A binder to this site on a GPP34 family phosphoprotein from Actinomycetes has to satisfy several kinds of chemistry at once. A stretch rich in alanine and serine offers backbone hydrogen bonds but little side-chain surface, a hairpin presents hydrophobic residues flanked by arginines, and nearby helices mix charged and nonpolar groups.

The target sequence is: MSVTLPEELLLIVLDDVAGSVRAGRPALDFGLAGGQLLELALASRIDVVDKKVAVVDPRPVGDPDIDRALERIATSKRQRKPQDWVQALHKPLRAGYSDRLVKQGMVRLENRRVLGIFPVRRFPAVDAAVETETRGRLRSVLVEGADPDPRTAALVSLLRAADMVKKLFPDADRGAIKRRAKEVSEGEWAGAAVRKAVESVNAAVAGAVAAATAAGAASSST

The starting design, an 84-residue minibinder, is: DEKYIVRIEIYEEDGKRIAEIFVKDEEGEEYLIAEREVKKKYSKKQLKEIAKKFAKFLQDNVGEEKNEKSHKKAYEYLEKLLFQ

Backbone model:
């Protein structure tokens, strides 16, 4: 069974050593929801018609989490815009996909008390093969200029839509990576039949991320 | 005074403001320790003062007394600082 876009997204933002999440909360969660929608669009299960998500084929794709999203869309009493679905789907996904990665043996659950006080959950790597392979494909395309396969292009487009590209490779030129991610995302990697749905999903993710703003941030250190 | 680093992030989601509080431990690892809706808007200066007060509280209370009372005191102080 192939690793899904939400799984790859989560794996690349988890810190291998610390097992903590590096991405900002709204971007990661919306990216996970966008990944589910993108998988459904690429599998021709949903389309975007008159700016709303419609189920065009209710057959499950064979992934329990993706199929749950499909069923929720299919049983909705009204058709909704892609961004409304990003908002509706996102809340449980980080925890759910983290638990799934534990069950798959890629990470382990570590319960720790920070400072002896605060219970926290960490997900340090156990088998980093998938994450390493995924990061390698992303580096090859984004840093080294190689042509992407369609699955890599899909992941790049999702990362760009979620505004997560800028932190992927801190050792590389962020401006160049940003420009390359745009190039890949706007290329003809998606088949013509699904291209508009894919573009609509990525636009919805970008819209959700932009609508969520950091109202403030501060640190106790200088 | 610099033993623990506290970072506060506020973001908006569906018209709600959510505060996330992170603590960096002695090994340099950062953890999310609390996540709550806040009703107030905070300036960057206000958030920095809150973060400093909580960091000092942790330094003064964590290293000497690690019991259930200290745990409750930490959360109660955070409630007063950020959620009032």

All structures and binding outcomes described here are computed predictions, and none has been measured. In the starting model, the binder's first strand pairs with target G216, A218 and S220, while binder I33, F54, L58, A74 and Y75 surround target F118. Each trial alters the best design so far, the incumbent, and is compared with it. All changes are in the binder.

Trial 1 introduces V62Y, which is predicted to leave the design about as good a binder as the incumbent. Valine and tyrosine at this loop position both lie against target I117, so the larger ring appears to add nothing useful. The starting design is retained.

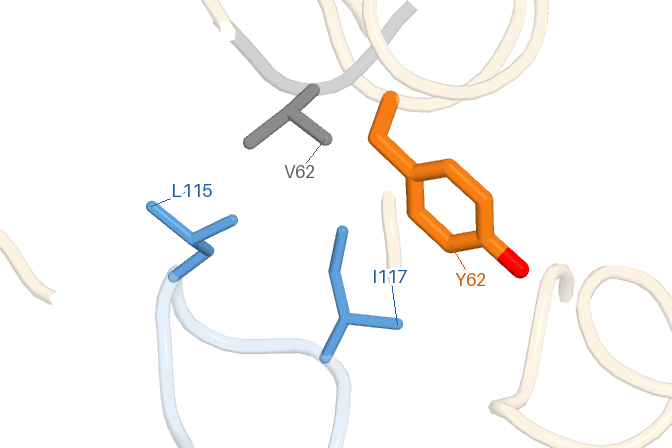
V62Y is shown near target L115 and I117, with the old side chain in gray, the new one in orange and target residues in blue. Each close-up shows one of several predicted models, with close polar atoms joined by dashes; the text counts only contacts that most of the models share.

Trial 2 combines L32F and L58F, and the computed consequence for complex formation is a loss. Binder L32, in the third strand, only grazes target V120, whereas L58, in the first helix, rests against target F118. The variant cannot be placed reliably on the target. Crowding by the added rings is plausible, but neither change can be singled out, and both are dropped.

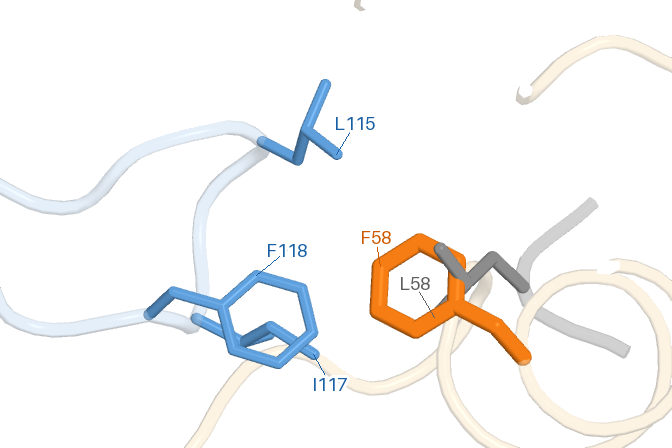
L58F is shown with target L115, I117 and F118.

Given I33Y and A55S, the trial 3 variant is expected to fall far short of the incumbent in binding. Binder I33, in the third strand, contacts target F118, and A55, in the first helix, just reaches target S220. Each change adds a hydroxyl group, which is costly to bury without a partner, but no dependable bound structure emerges to test that explanation. The pair is discarded.

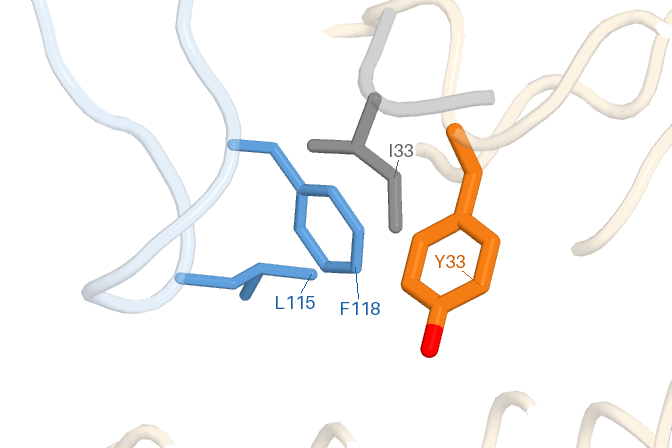
I33Y is shown with target L115 and F118.

The trial 4 pair, R7L and K66N, counts as a predicted setback for binding. Binder R7, in the first strand, lies along target S219, and the loop residue K66 brushes target L115. Both changes remove a positive charge, but the variant's placement is uncertain and the old contacts do not explain the loss. Neither is kept.

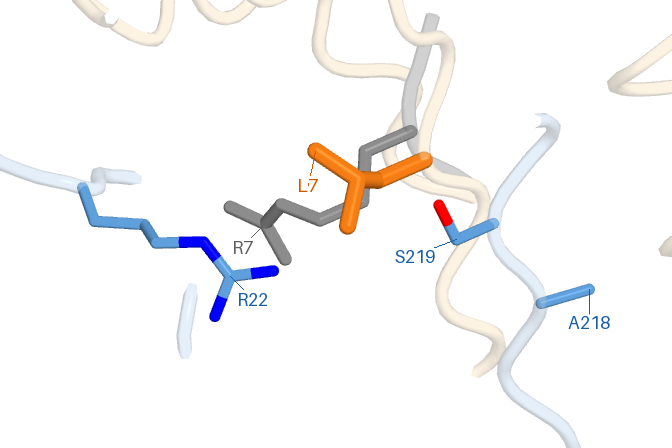
R7L is shown with target R22, A218 and S219.

In trial 5, the modelled effect of F54W and A74E on affinity is detrimental. Binder F54 and A74 meet target F118 from the first and second helices, respectively. A bulkier ring or a carboxylate could disturb this nonpolar enclosure, although the variant gives no trustworthy pose and the two effects cannot be separated. The starting design remains the incumbent.

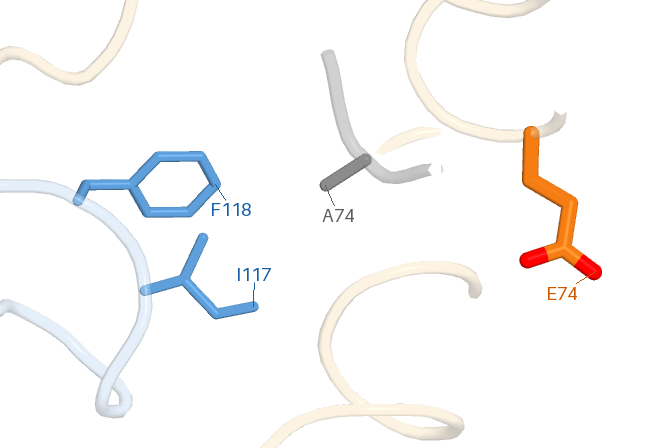
A74E is shown with target I117 and F118, with the variant superimposed on the earlier design's pose.

Relative to the incumbent, E13M in trial 6 yields a better predicted binder. The glutamate, in the first strand, forms a hydrogen bond to target H90 and a salt bridge with target K91. Methionine instead settles against target R25, P26 and F30. Binder D14 takes over the bond to target H90, binder E12 pairs its backbone with target A212, and binder Y11 reaches target T213, although binder E20 loses its salt bridge with target R25. Covering nonpolar surface and extending the backbone pairing probably outweigh the lost ion pairs. E13M is carried forward.

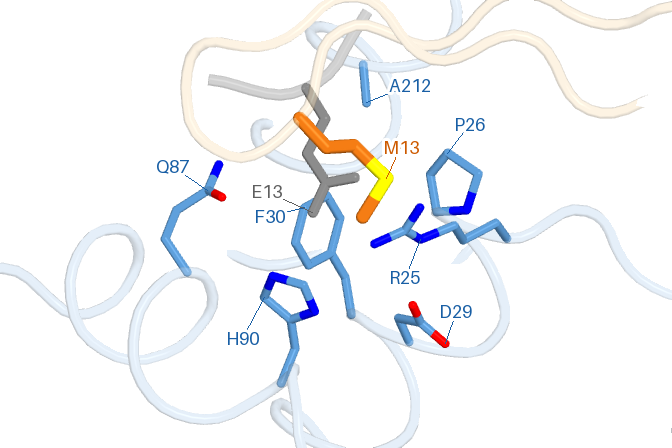
E13M is shown with target R25, P26, D29, F30, Q87, H90 and A212.

Trial 7 makes the first-strand changes I10T and Y11F, and the predicted result for complex formation is a gain. Threonine keeps the backbone pairing with target G216 and replaces isoleucine's nonpolar contact at target A215 with a hydrogen bond to its backbone, which may suit a segment with so little side chain to grip. Phenylalanine stays against target R25 and P26 but gives up T213. Binder M13 also reaches target D29 and H90, and binder D14 forms a salt bridge with target K91, while contacts from binder K48 and V62 to target T222 and L115 lapse. The credit cannot be divided, and both changes join the incumbent.

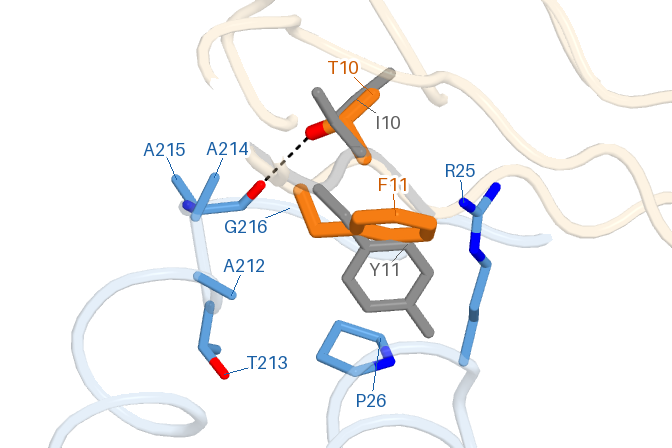
I10T and Y11F are shown with target R25, P26 and A212 through G216.

With I33F, the trial 8 variant is expected to bind far less well than the incumbent. Isoleucine contacts target F118, but phenylalanine meets target L115 instead, and the binder shifts. The salt bridge from binder D25 to target R112 and the hydrogen bond from binder E29 to target S20 both break. An aromatic ring seems too bulky here, a reading consistent with the tyrosine variant of trial 3. I33 stays.

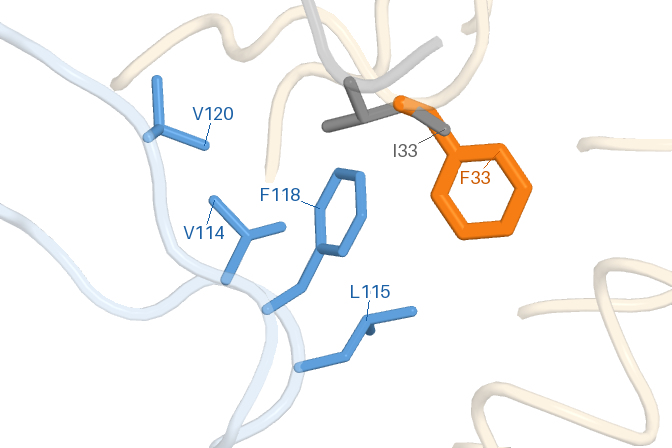
I33F is shown with target V114, L115, F118 and V120.

I5S, in trial 9, can be called neutral for predicted binding. At this first-strand position, a nonpolar contact with target S221 becomes a hydrogen bond to the same residue, apparently an even trade. New contacts from binder V23 to target V114 and binder Q59 to target T222 bring no clear advantage, and the incumbent stands.

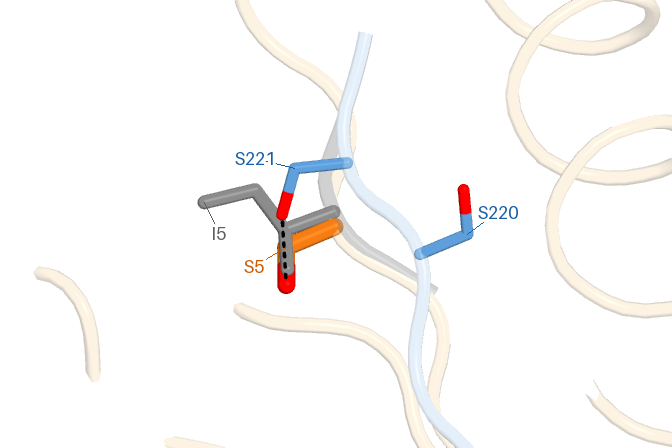
I5S is shown with target S220 and S221.

In trial 10, the computed effect of R7W on affinity is strongly detrimental. Arginine lies along target S219, whereas tryptophan finds no stable partner. Further along the strand, some new contacts form, but binder E12, M13 and D14 lose their hold on target A212, P26 and H90, respectively. Together with trial 4, this suggests that a flexible polar side chain suits position 7 better than a hydrophobic one. The change is rejected.

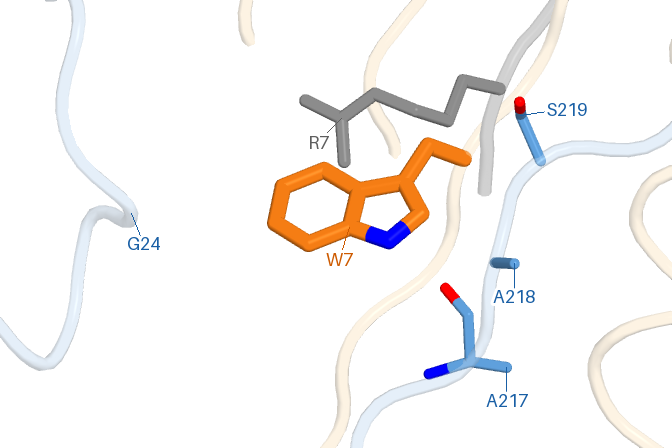
R7W is shown with target G24, A217, A218 and S219.

Relative to the incumbent, I8V and M13E in trial 11 give a much poorer predicted binder. Position 8, in the first strand, keeps its backbone bond to target A218. The restored glutamate forms salt bridges with target R25 and K91 and a hydrogen bond to H90, but abandons P26, D29 and F30, and binder E12 no longer pairs with target A212. This mirrors trial 6, although the smaller valine may also contribute. Neither change is kept.

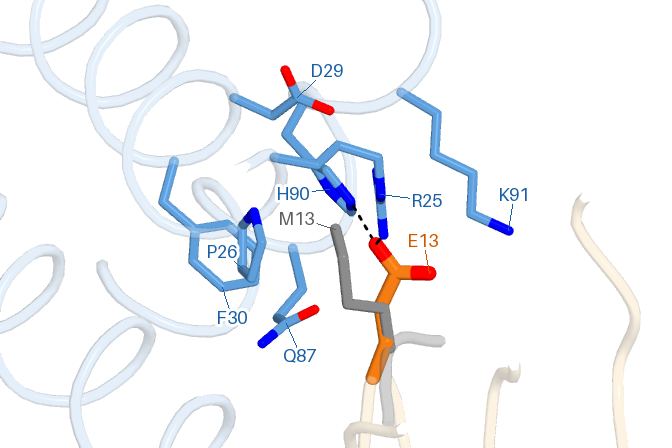
M13E is shown with target R25, P26, D29, F30, Q87, H90 and K91.

Trial 12 tests E2Y, which makes no appreciable difference to modelled complex formation. The glutamate, near the binder's amino terminus, hydrogen-bonds to target S221, while the tyrosine only skims target L115. Binder H71 also moves from target I117 to P119. The lost bond appears dispensable, and the incumbent is unchanged.

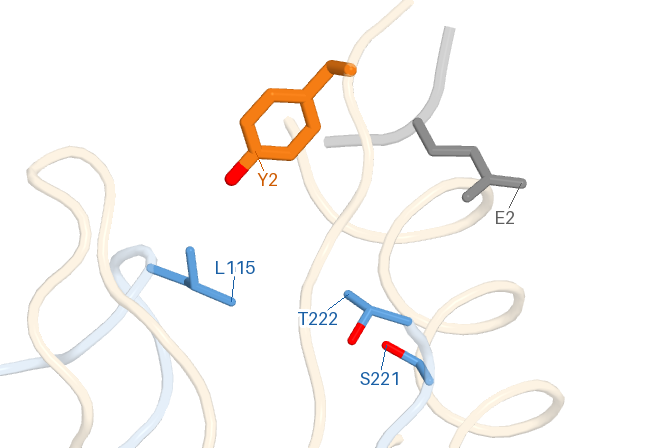
E2Y is shown with target L115, S221 and T222.

Given E26S and F54L, the trial 13 variant is expected to fall short of the incumbent in binding. Loop position 26 loses a marginal contact with target L115, and leucine at position 54 no longer reaches target F118. Binder D25 also loses target R112, and binder E29 loses its contact with target A18 and its bond to S20. Phenylalanine may be the best-fitting size at position 54, but both this trial and trial 5 include a second change. The pair is dropped.

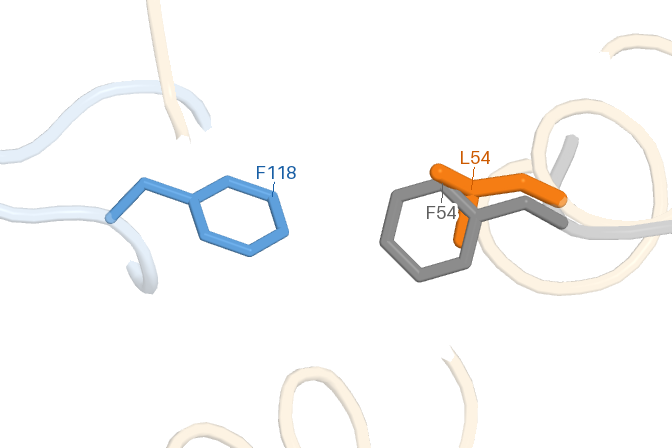
F54L is shown with target F118.

E29K, in trial 14, rates as a loser for predicted binding. The glutamate, in the third strand, sits close to the like charge of target D15, and lysine turns that repulsion into a salt bridge. However, it gives up a salt bridge with target R22, a hydrogen bond to S20 and contact with A18, and binder D25 parts from target R112. The glutamate's network is apparently worth more than relief of the repulsion, and E29 stays.

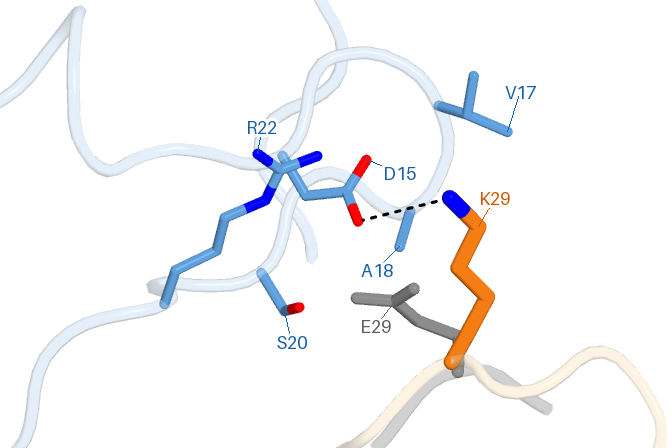
E29K is shown with target D15, V17, A18, S20 and R22.

In trial 15, the expected effect of E20K on affinity is severely detrimental. The glutamate, in the second strand, lies against target R25, whereas lysine bonds to the backbone of target G24. Binder E12 and D14 lose their hydrogen bonds to target A212 and H90, and binder M13 leaves target D29. A positive charge beside the target's arginine probably unsettles this region, and the change is discarded.

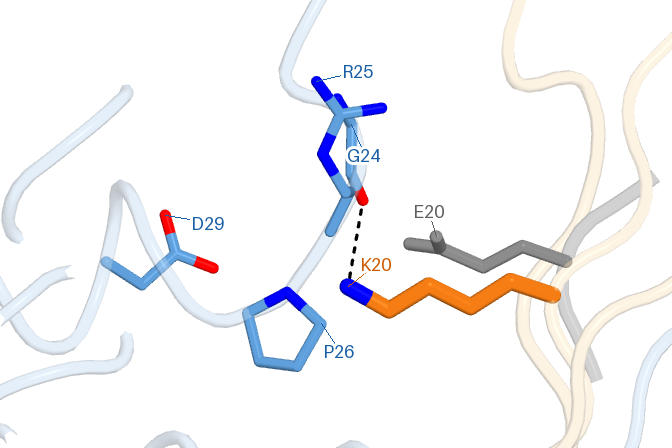
E20K is shown with target G24, R25, P26 and D29.

Relative to the incumbent, V6L and H71E in trial 16 make a better predicted binder. In the second helix, histidine hydrogen-bonds to target R113 and the backbone of I117, whereas glutamate forms a salt bridge with R113 and rests against P119. In the first strand, leucine loses valine's backbone pairing with target S220 and makes only glancing contacts. Binder Y4 gains target I117, binder E12 gains target A215, and binder V23 moves from target L115 to V114. The new charge pair is a plausible source of the gain, but neither change is tested alone. Both are carried forward.

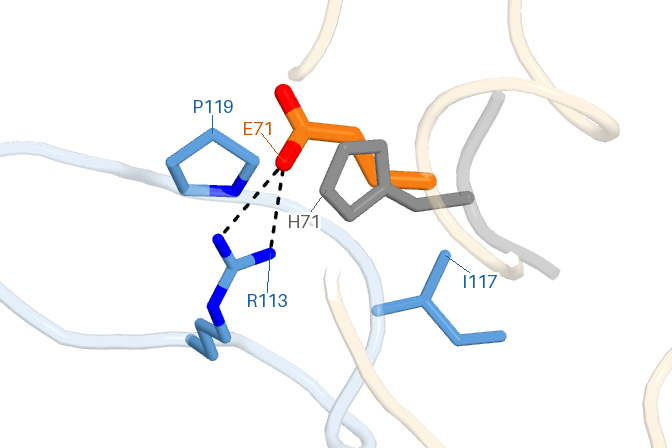
H71E is shown with target R113, I117 and P119.

The best design overall carries V6L, I10T, Y11F, E13M and H71E, and it is predicted to bind far better than the starting design. In its confidently modelled interface, binder I8 and T10 pair with target S220 and A218, a register shifted by two residues from the start.

Its sequence is: DEKYILRIETFEMDGKRIAEIFVKDEEGEEYLIAEREVKKKYSKKQLKEIAKKFAKFLQDNVGEEKNEKSEKKAYEYLEKLLFQ

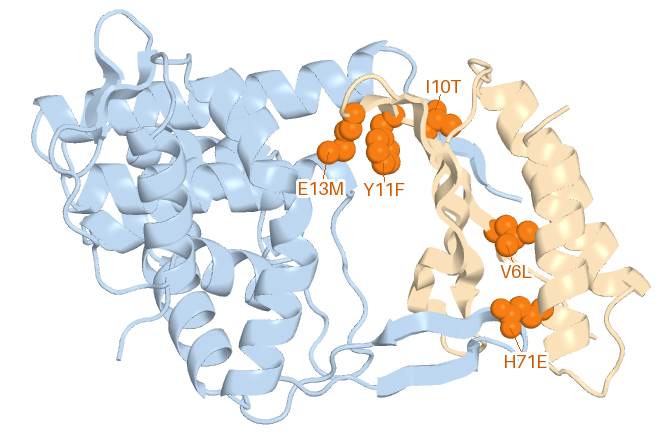
The final complex is shown with the target in pale blue, the binder in pale orange and side chains that differ from the start as orange spheres.

For this target, the predictions favor a binder whose first strand pairs with the backbone between target A212 and S220, and whose nonpolar I33, F54, L58, A74 and Y75 enclose target F118. At binder position 13 they prefer methionine, lying against target P26 and F30, to a salt-bridging glutamate. Threonine at position 10 with phenylalanine at 11 is favored as a pair, as is leucine at 6 with glutamate at 71. Binder glutamates at 20, 29 and 71 complement target R25, R22 and R113, respectively, while binder positions 2, 5 and 62 tolerate the changes tried.

The predictions disfavor an aromatic ring at binder position 33, tryptophan at 7 and lysine at 20 or 29. On the weaker evidence of paired changes, they also argue against resizing or charging the other side chains around target F118. A new salt bridge is not in itself a predicted improvement, and has to be weighed against the contacts it displaces.